# Designing a minibinder for actinodefensin-associated protein B

The surface that the binder covered was built mostly of beta strands, with loops at its edges. It offered many hydrophobic side chains and a few polar or charged ones. It belonged to actinodefensin-associated protein B from Streptosporangiaceae, and our sequence may represent just one domain of that protein.

The target: MSARVAPHIILTPLPLGGAIMMDKLTLGTAELGEAEMTLLRSILEGAERPQGELVEQMRHIGWLIVEGND

The starting minibinder: SIELLKEVAYTQYALVARKIRKLKKEGFSDDDPMIKLSKKIIKILKKLLKNPNEEFFEELEKAVEEYDSKYGKGDEMAEMLKKQIEKYKKNN

In silico complex, binder last:
């Protein structure tokens, strides 16, 4: 399984840790804490499987796309 | 390009919205001049996203410089806003 951020979402890493996500279609934003951003980065790089509460929430709102079945 | 200008505007919008949320959480009121200036930047960014053009970009530049001069010392957001403006200007 692999994951990527949806094309309408901007992920902006913050210098002191964490990140902000921006939905270009709705102007909605959400903040990721340092631990959440570390996990998300590992998932996007393929070092972790795309699973867990954060992933499910992001999939549900259409911000993360998970591909593949194993 | 128009796409780069919009990407800069989206990114700055997210950063300023985050700052306003954090300030309100810390107890700043809507009457606070830092919040007022931040909301002014939000309004300019919304105009820029709706109608990308150089006049609105110049308006944005002036508002960001005002923010930086008044509140920018040691401020993470001020540095990121300025970097986004420079990113656009280097491609212009």
């Amino acid at each position: 399984m692999s994951a990527r951020v949806a094309p309408h979402i901007i992920l902006t890493p913050l210098p002191l840790g964490g990140a902000i996500m921006m939905d270009k279609l709705t102007l909605g934003t959400a903040e990721l804490g340092e631990a959440e951003m570390t996990l998300l980065r590992s998932i996007l790089e393929g070092a972790e499987r795309p699973q867990g509460e954060l992933v499910e929430q992001m999939r549900h709102i259409g911000w993360l796309i998970v591909e593949g079945n194993d | 390009s128009i796409e780069l200008l919009k990407e800069v505007a989206y990114t700055q919008y997210a950063l300023v919205a985050r700052k306003i949320r954090k300030l309100k959480k810390e107890g700043f009121s809507d009457d606070d001049p830092m919040i007022k200036l931040s909301k002014k930047i939000i309004k300019i960014l919304k105009k820029l996203l709706k109608n990308p053009n150089e006049e609105f970009f110049e308006e944005l530049e002036k508002a960001v410089e005002e923010y930086d001069s008044k509140y920018g010392k040691g401020d993470e957001m001020a540095e990121m806003l300025k970097k986004q403006i420079e990113k656009y200007k280097k491609n212009n």

Every structure and outcome here came from computer modelling rather than measurement.

The binder's first helix did most of the touching. Its Tyr10, Tyr13 and Ala14 lay over a hydrophobic patch formed by the target's Ile10, Ile20, Met22 and Leu27. Its Arg18 made a salt bridge to the target's Glu31, and its Arg21 a hydrogen bond to the target's Thr29. From the fourth helix, Glu76 and Met80 reached the target's Pro15.

A script chose the substitutions, all in the binder, and each variant was compared with the incumbent, the best design up to that point.

## 1. Leu15 and Glu76

Changing Leu15 to Ala and Glu76 to Gln seemed to hurt predicted binding badly. Leu15 had only grazed the target's Leu14 and Ile20, while Glu76 had rested on its Pro15. The variant could not be placed reliably, and such modest contacts did not explain why.

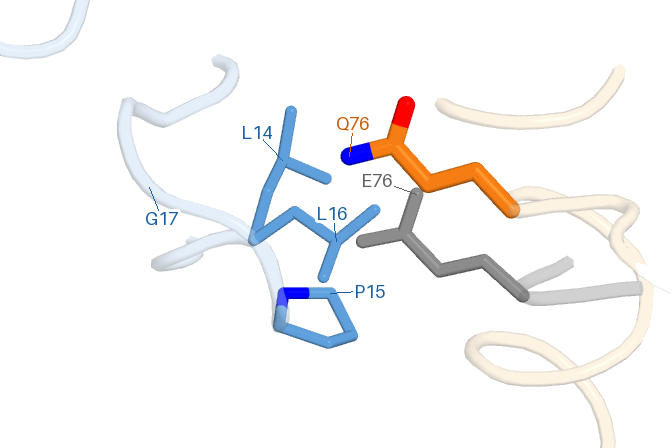
Glu76 to Gln near the target's Leu14, Pro15 and Leu16, with the old side chain gray, the new one orange and target residues blue. Throughout, dashed lines are the polar contacts of just the one model drawn; a bond that most other predictions lack is treated as absent in the text.

## 2. Ala14 and Arg21

Given Ala14 to Lys and Arg21 to Thr, the binder was expected to bind far worse. No dependable pose emerged. Ala14 had sat against the target's Ile20 and Met22, probably a poor home for a long, charged lysine, and threonine may have lacked the reach for Arg21's hydrogen bond.

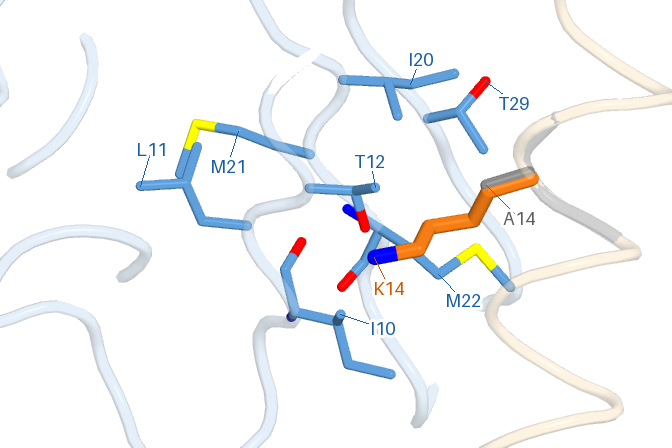
Ala14 to Lys, overlaid on the earlier pose, near the target's Ile20, Met22 and Thr29.

## 3. Glu7 and Ala14

Here was the takeaway for Glu7 to Thr and Ala14 to Arg: predicted binding deteriorated sharply. The pose was again uncertain. Glu7 had merely brushed the target's Ile10 and Lys24, so suspicion fell on another large cation at position 14.

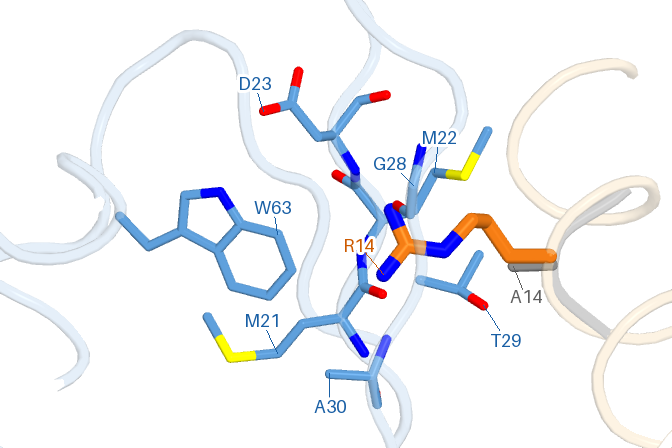
Ala14 to Arg, overlaid on the earlier pose, near the target's Met22, Thr29 and Trp63.

## 4. Tyr10 and Tyr13

Tyr10 to Leu with Tyr13 to Asp appeared to do severe harm in the model. The rings had together covered the target's Ile10, Met22, Lys24 and Leu27, and without them no convincing complex formed. Aspartate, costly to strip of water, seemed especially ill suited to that patch.

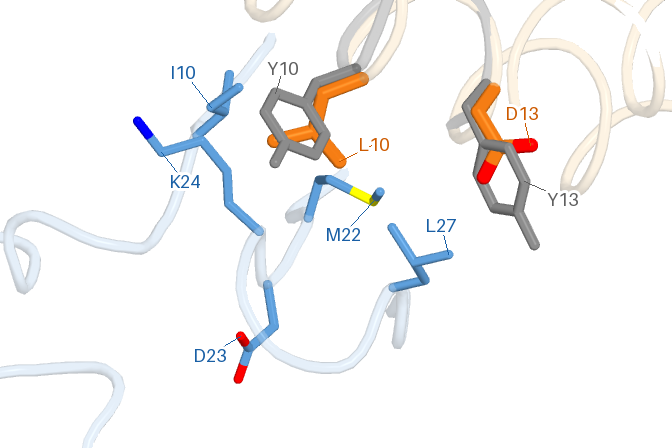
Tyr10 to Leu and Tyr13 to Asp, overlaid on the earlier pose, near the target's Ile10, Met22 and Leu27.

## 5. Tyr13 and Arg18

With Tyr13 to Glu and Arg18 to Ala, the binder was predicted to hold the target much less well. Its position became unclear. Glutamate would have brought charge to the target's Met22 and Leu27, and alanine could not replace the salt bridge to its Glu31. Either might have mattered.

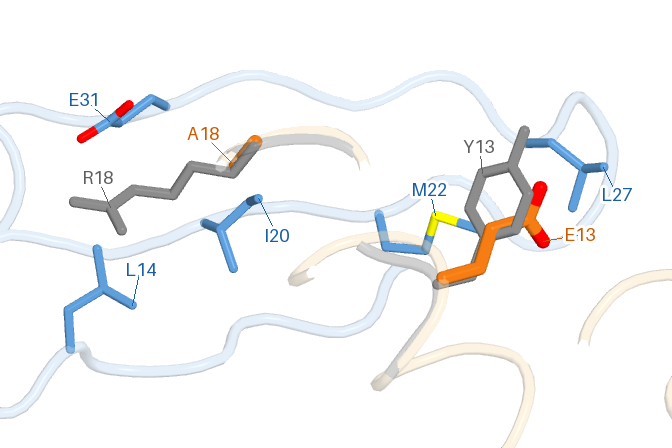
Arg18 to Ala and Tyr13 to Glu, overlaid on the earlier pose, near the target's Met22, Leu27 and Glu31.

## 6. Thr11 and Lys22

For Thr11 to Ile and Lys22 to Arg, the verdict was that predicted binding improved. Threonine had skimmed the target's Ile10, whereas the greasier isoleucine settled against it. Lys22 had lacked a steady partner, but arginine formed a salt bridge with the target's Glu31. The binder's Tyr10 also gained the target's Met22, and Ala14 its Thr29. Both substitutions plausibly contributed, and this variant became the incumbent.

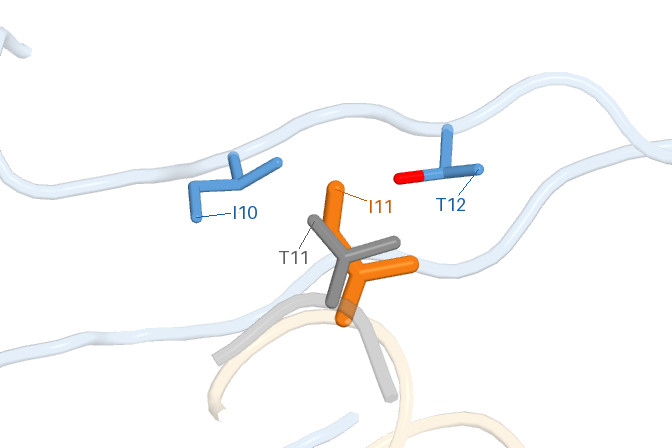
Thr11 to Ile beside the target's Ile10 and Thr12.

## 7. Tyr10 and Lys24

The Tyr10 to Glu and Lys24 to Glu pair seemed to weaken modelled binding. Glu10 kept the target's Met22 and Lys24 but lost its Ile10 and Leu27. The binder's position 24 had no lasting contact either way, so lost hydrophobic cover was the likelier cause.

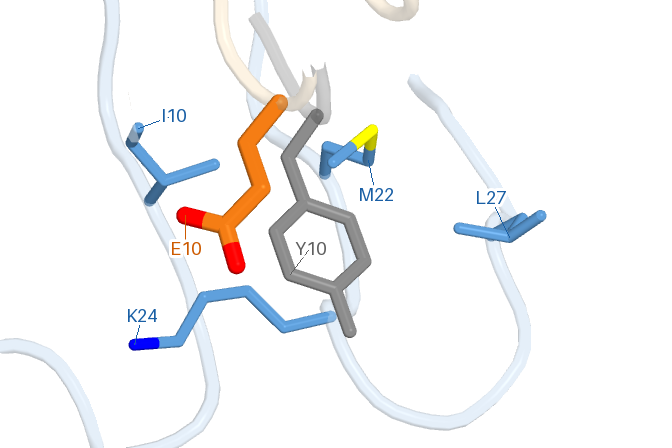
Tyr10 to Glu among the target's Ile10, Met22, Lys24 and Leu27.

## 8. Tyr10 and Glu76

If given Tyr10 to Trp and Glu76 to Leu, the binder was predicted to bind far worse. No trustworthy pose remained. Tryptophan may have been too bulky for tyrosine's place, although the glutamate that lay against the target's Pro15 and Leu16 had gone too.

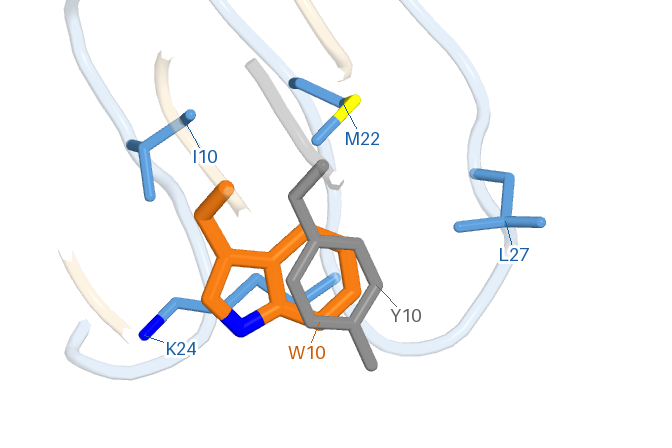
Tyr10 to Trp among the target's Ile10, Met22, Lys24 and Leu27.

## 9. Tyr10, Gln12 and Asn51

The takeaway for Tyr10 to Glu, Gln12 to Met and Asn51 to Asp was a steep fall in predicted binding. Neither Gln12 nor the loop residue Asn51 had steadily touched the target. Losing the ring probably hurt again, but the contacts did not explain why this variant, unlike variant 7, had no clear pose.

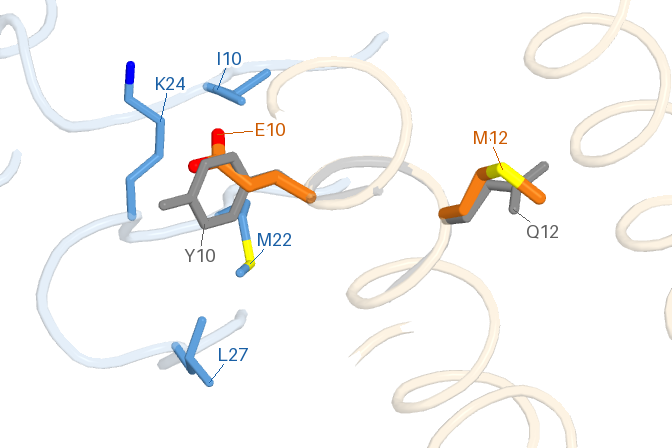
Tyr10 to Glu and Gln12 to Met, overlaid on the earlier pose, near the target's Ile10, Met22 and Leu27.

## 10. Ala14, Ala17 and Glu58

Ala14 to Gly, Ala17 to Met and Glu58 to Lys together seemed to help predicted binding. Glycine touched the target less than alanine had, position 17 still only grazed the target's Thr29, and position 58 stayed clear. The gains lay nearby: the binder's Arg18 met the target's Leu14, and Arg21 leaned on its Thr29, adding a hydrogen bond to that residue's backbone. Perhaps glycine let the helix settle differently, though no substitution was isolated. This became the incumbent.

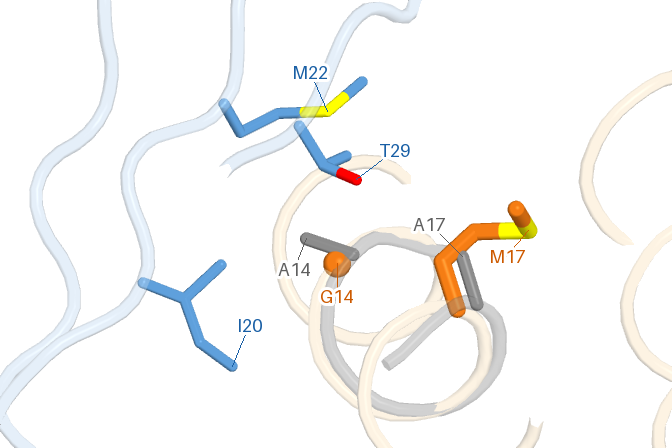
Ala14 to Gly and Ala17 to Met near the target's Ile20, Met22 and Thr29.

## 11. Tyr13 and Arg18

Given Tyr13 to Leu and Arg18 to Asn, the binder was expected to bind about as before. Leucine lost the target's Thr29 but still covered its Met22 and Leu27. Asparagine lost the target's Leu14 and traded the Glu31 salt bridge for a hydrogen bond. Closer contact between the binder's Met17 and the target's Thr29 may have compensated. The incumbent stayed.

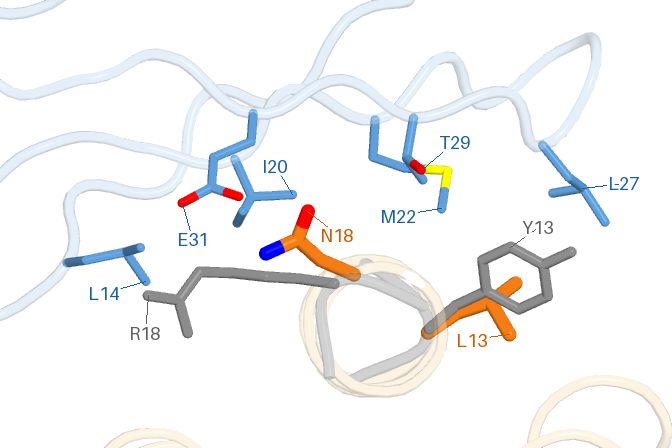
Arg18 to Asn and Tyr13 to Leu near the target's Met22, Leu27 and Glu31.

## 12. Tyr13 and Lys46

For Tyr13 to His and Lys46 to Arg, the upshot was much poorer predicted binding. Position 46, on the second helix, brushed the target's Leu27 before and after. Histidine kept the same partners that leucine had, so its greater polarity may have been the trouble. The binder's Arg21 also lost its packing and backbone hydrogen bond at the target's Thr29.

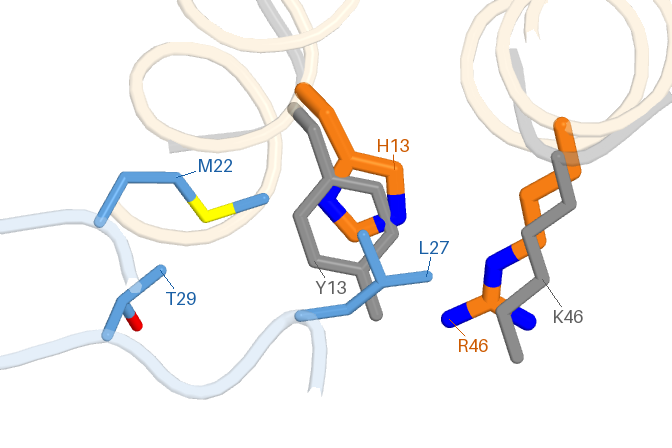
Tyr13 to His and Lys46 to Arg near the target's Met22, Leu27 and Thr29.

## 13. Arg22 and Leu49

Changing Arg22 to Glu and Leu49 to His appeared very damaging in the model. The complex was left unresolved. An acid in place of Arg22 would likely have repelled the target's Glu31, while histidine removed a hydrophobic side chain from the fringe of its Leu27.

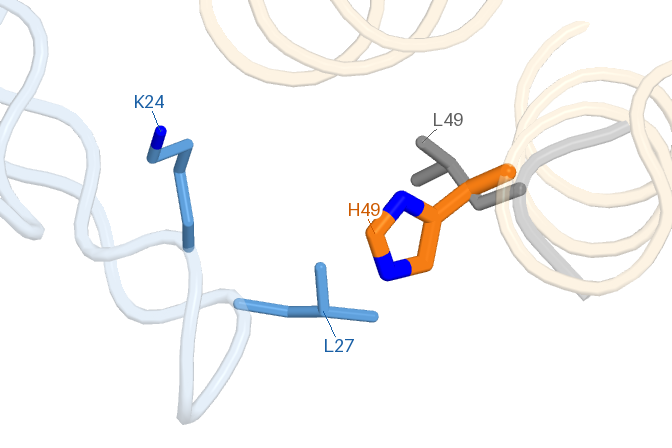
Leu49 to His, overlaid on the earlier pose, near the target's Lys24 and Leu27.

## 14. Gln12 and Glu76

With Gln12 to Met and Glu76 to Met, the binder was predicted to bind better. Position 12 remained without a steady partner. Met76 lost the target's Leu16 but kept its Pro15, where a flexible, uncharged chain may have fitted better than an acid. The contacts alone did not explain the gain. This variant took over as incumbent.

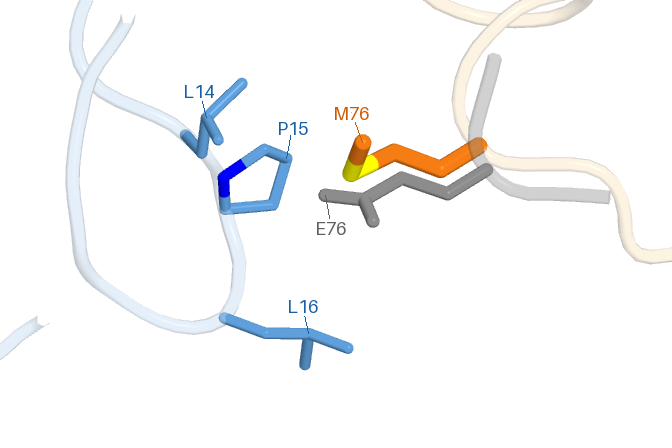
Glu76 to Met beside the target's Leu14, Pro15 and Leu16.

## 15. Arg18 and Arg21

Here was the result for Arg18 to Gln and Arg21 to Phe: predicted binding dropped a long way. Glutamine hydrogen-bonded to the target's Glu31, much as asparagine had in variant 11. That pointed toward phenylalanine, which hardly reached the target's Thr29 and could make none of arginine's hydrogen bonds.

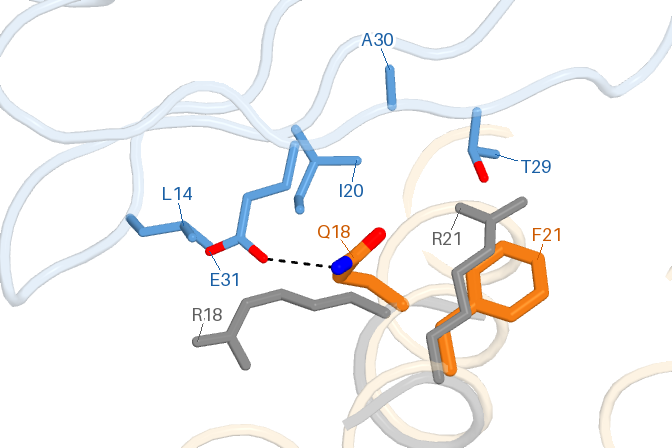
Arg18 to Gln and Arg21 to Phe near the target's Ile20, Thr29 and Glu31.

## 16. Tyr10 and Val16

Tyr10 to Val with Val16 to Ala seemed to hurt modelled binding greatly. No credible placement was found. Val16 had made no regular target contact, while a valine at position 10 was probably too short to span the target's Ile10, Met22 and Leu27.

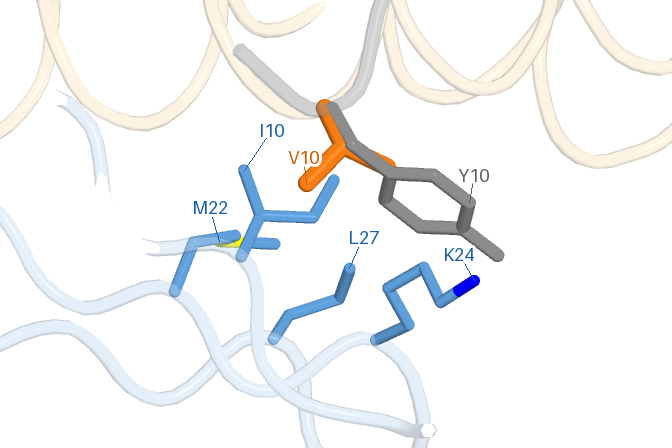
Tyr10 to Val, overlaid on the earlier pose, near the target's Ile10, Met22 and Leu27.

## 17. Leu15 and Leu49

Given Leu15 to Asn and Leu49 to Ala, the binder was expected to bind much more weakly. The pose became unreliable, although these leucines had only skirted the target's Leu14 and Leu27, respectively. They may instead have supported the binder's own fold, which would also fit variants 1 and 13.

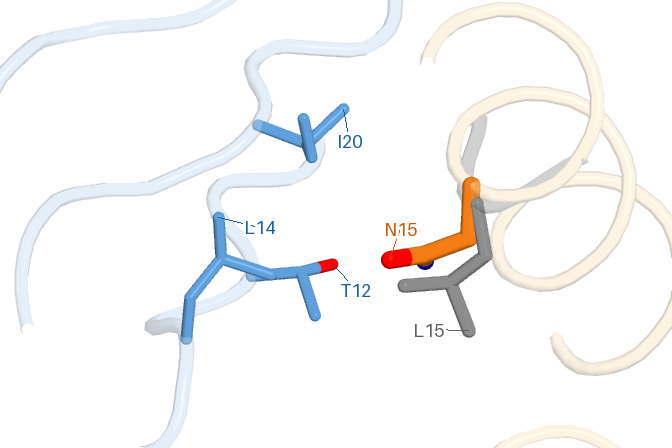
Leu15 to Asn, overlaid on the earlier pose, near the target's Thr12, Leu14 and Ile20.

## 18. Glu7 and Arg18

The takeaway for Glu7 to Asp and Arg18 to Glu was that predicted binding deteriorated. Asp7 lost a faint contact with the target's Ile10. Glu18 found hydrogen bonds to the target's Thr29 and Ala30 backbone, but sat close to its Glu31. That repulsion, with lost packing by the binder's Arg21 and Lys46, probably outweighed the new bonds.

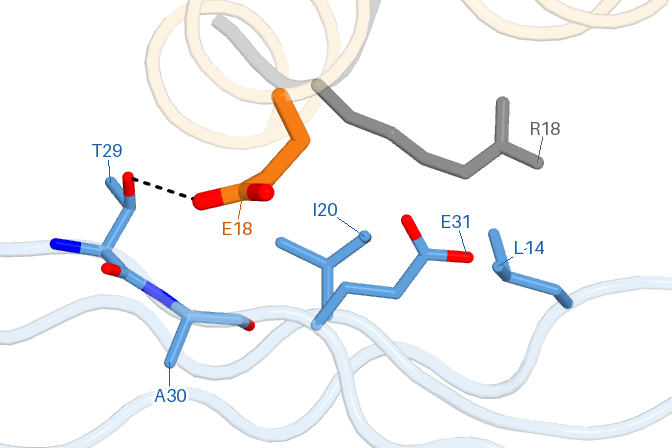
Arg18 to Glu near the target's Thr29, Ala30 and Glu31.

## What this target wants from a binder

The best design was variant 14, which also carried the substitutions from variants 6 and 10. It was predicted to bind far better than the start, with a confidently modelled interface.

Its sequence: SIELLKEVAYIMYGLVMRKIRRLKKEGFSDDDPMIKLSKKIIKILKKLLKNPNEEFFKELEKAVEEYDSKYGKGDMMAEMLKKQIEKYKKNN

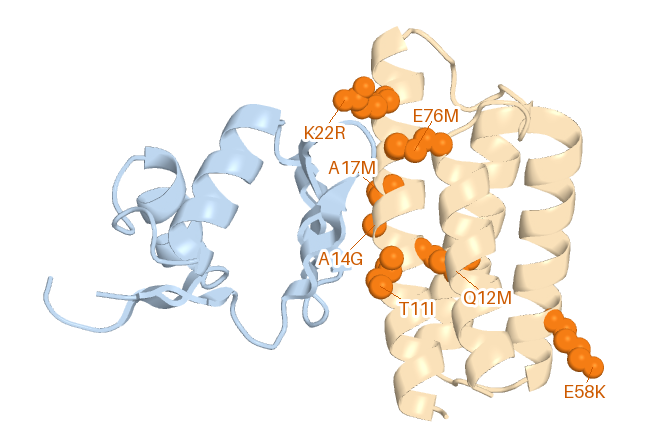
The final complex, with the target pale blue, the binder pale orange and side chains changed from the start as orange spheres.

The predictions favored hydrophobic cover for the target's Ile10, Met22 and Leu27, from tyrosine at binder position 10, isoleucine at 11 and tyrosine or perhaps leucine at 13. They favored a tiny residue at 14, arginines at 18 and 22 for the target's Glu31, and arginine at 21 for its Thr29, though asparagine at 18 was tolerated in one combination. Methionines at binder positions 76 and 80 covered the target's Pro15, and Lys46 lay against its Leu27.

The predictions argued against replacing the binder's Tyr10, Leu15 or Leu49, and against polar residues at 13, large cations at 14 or acids facing the target's Glu31. Because substitutions always came in groups, each of these preferences remained an inference.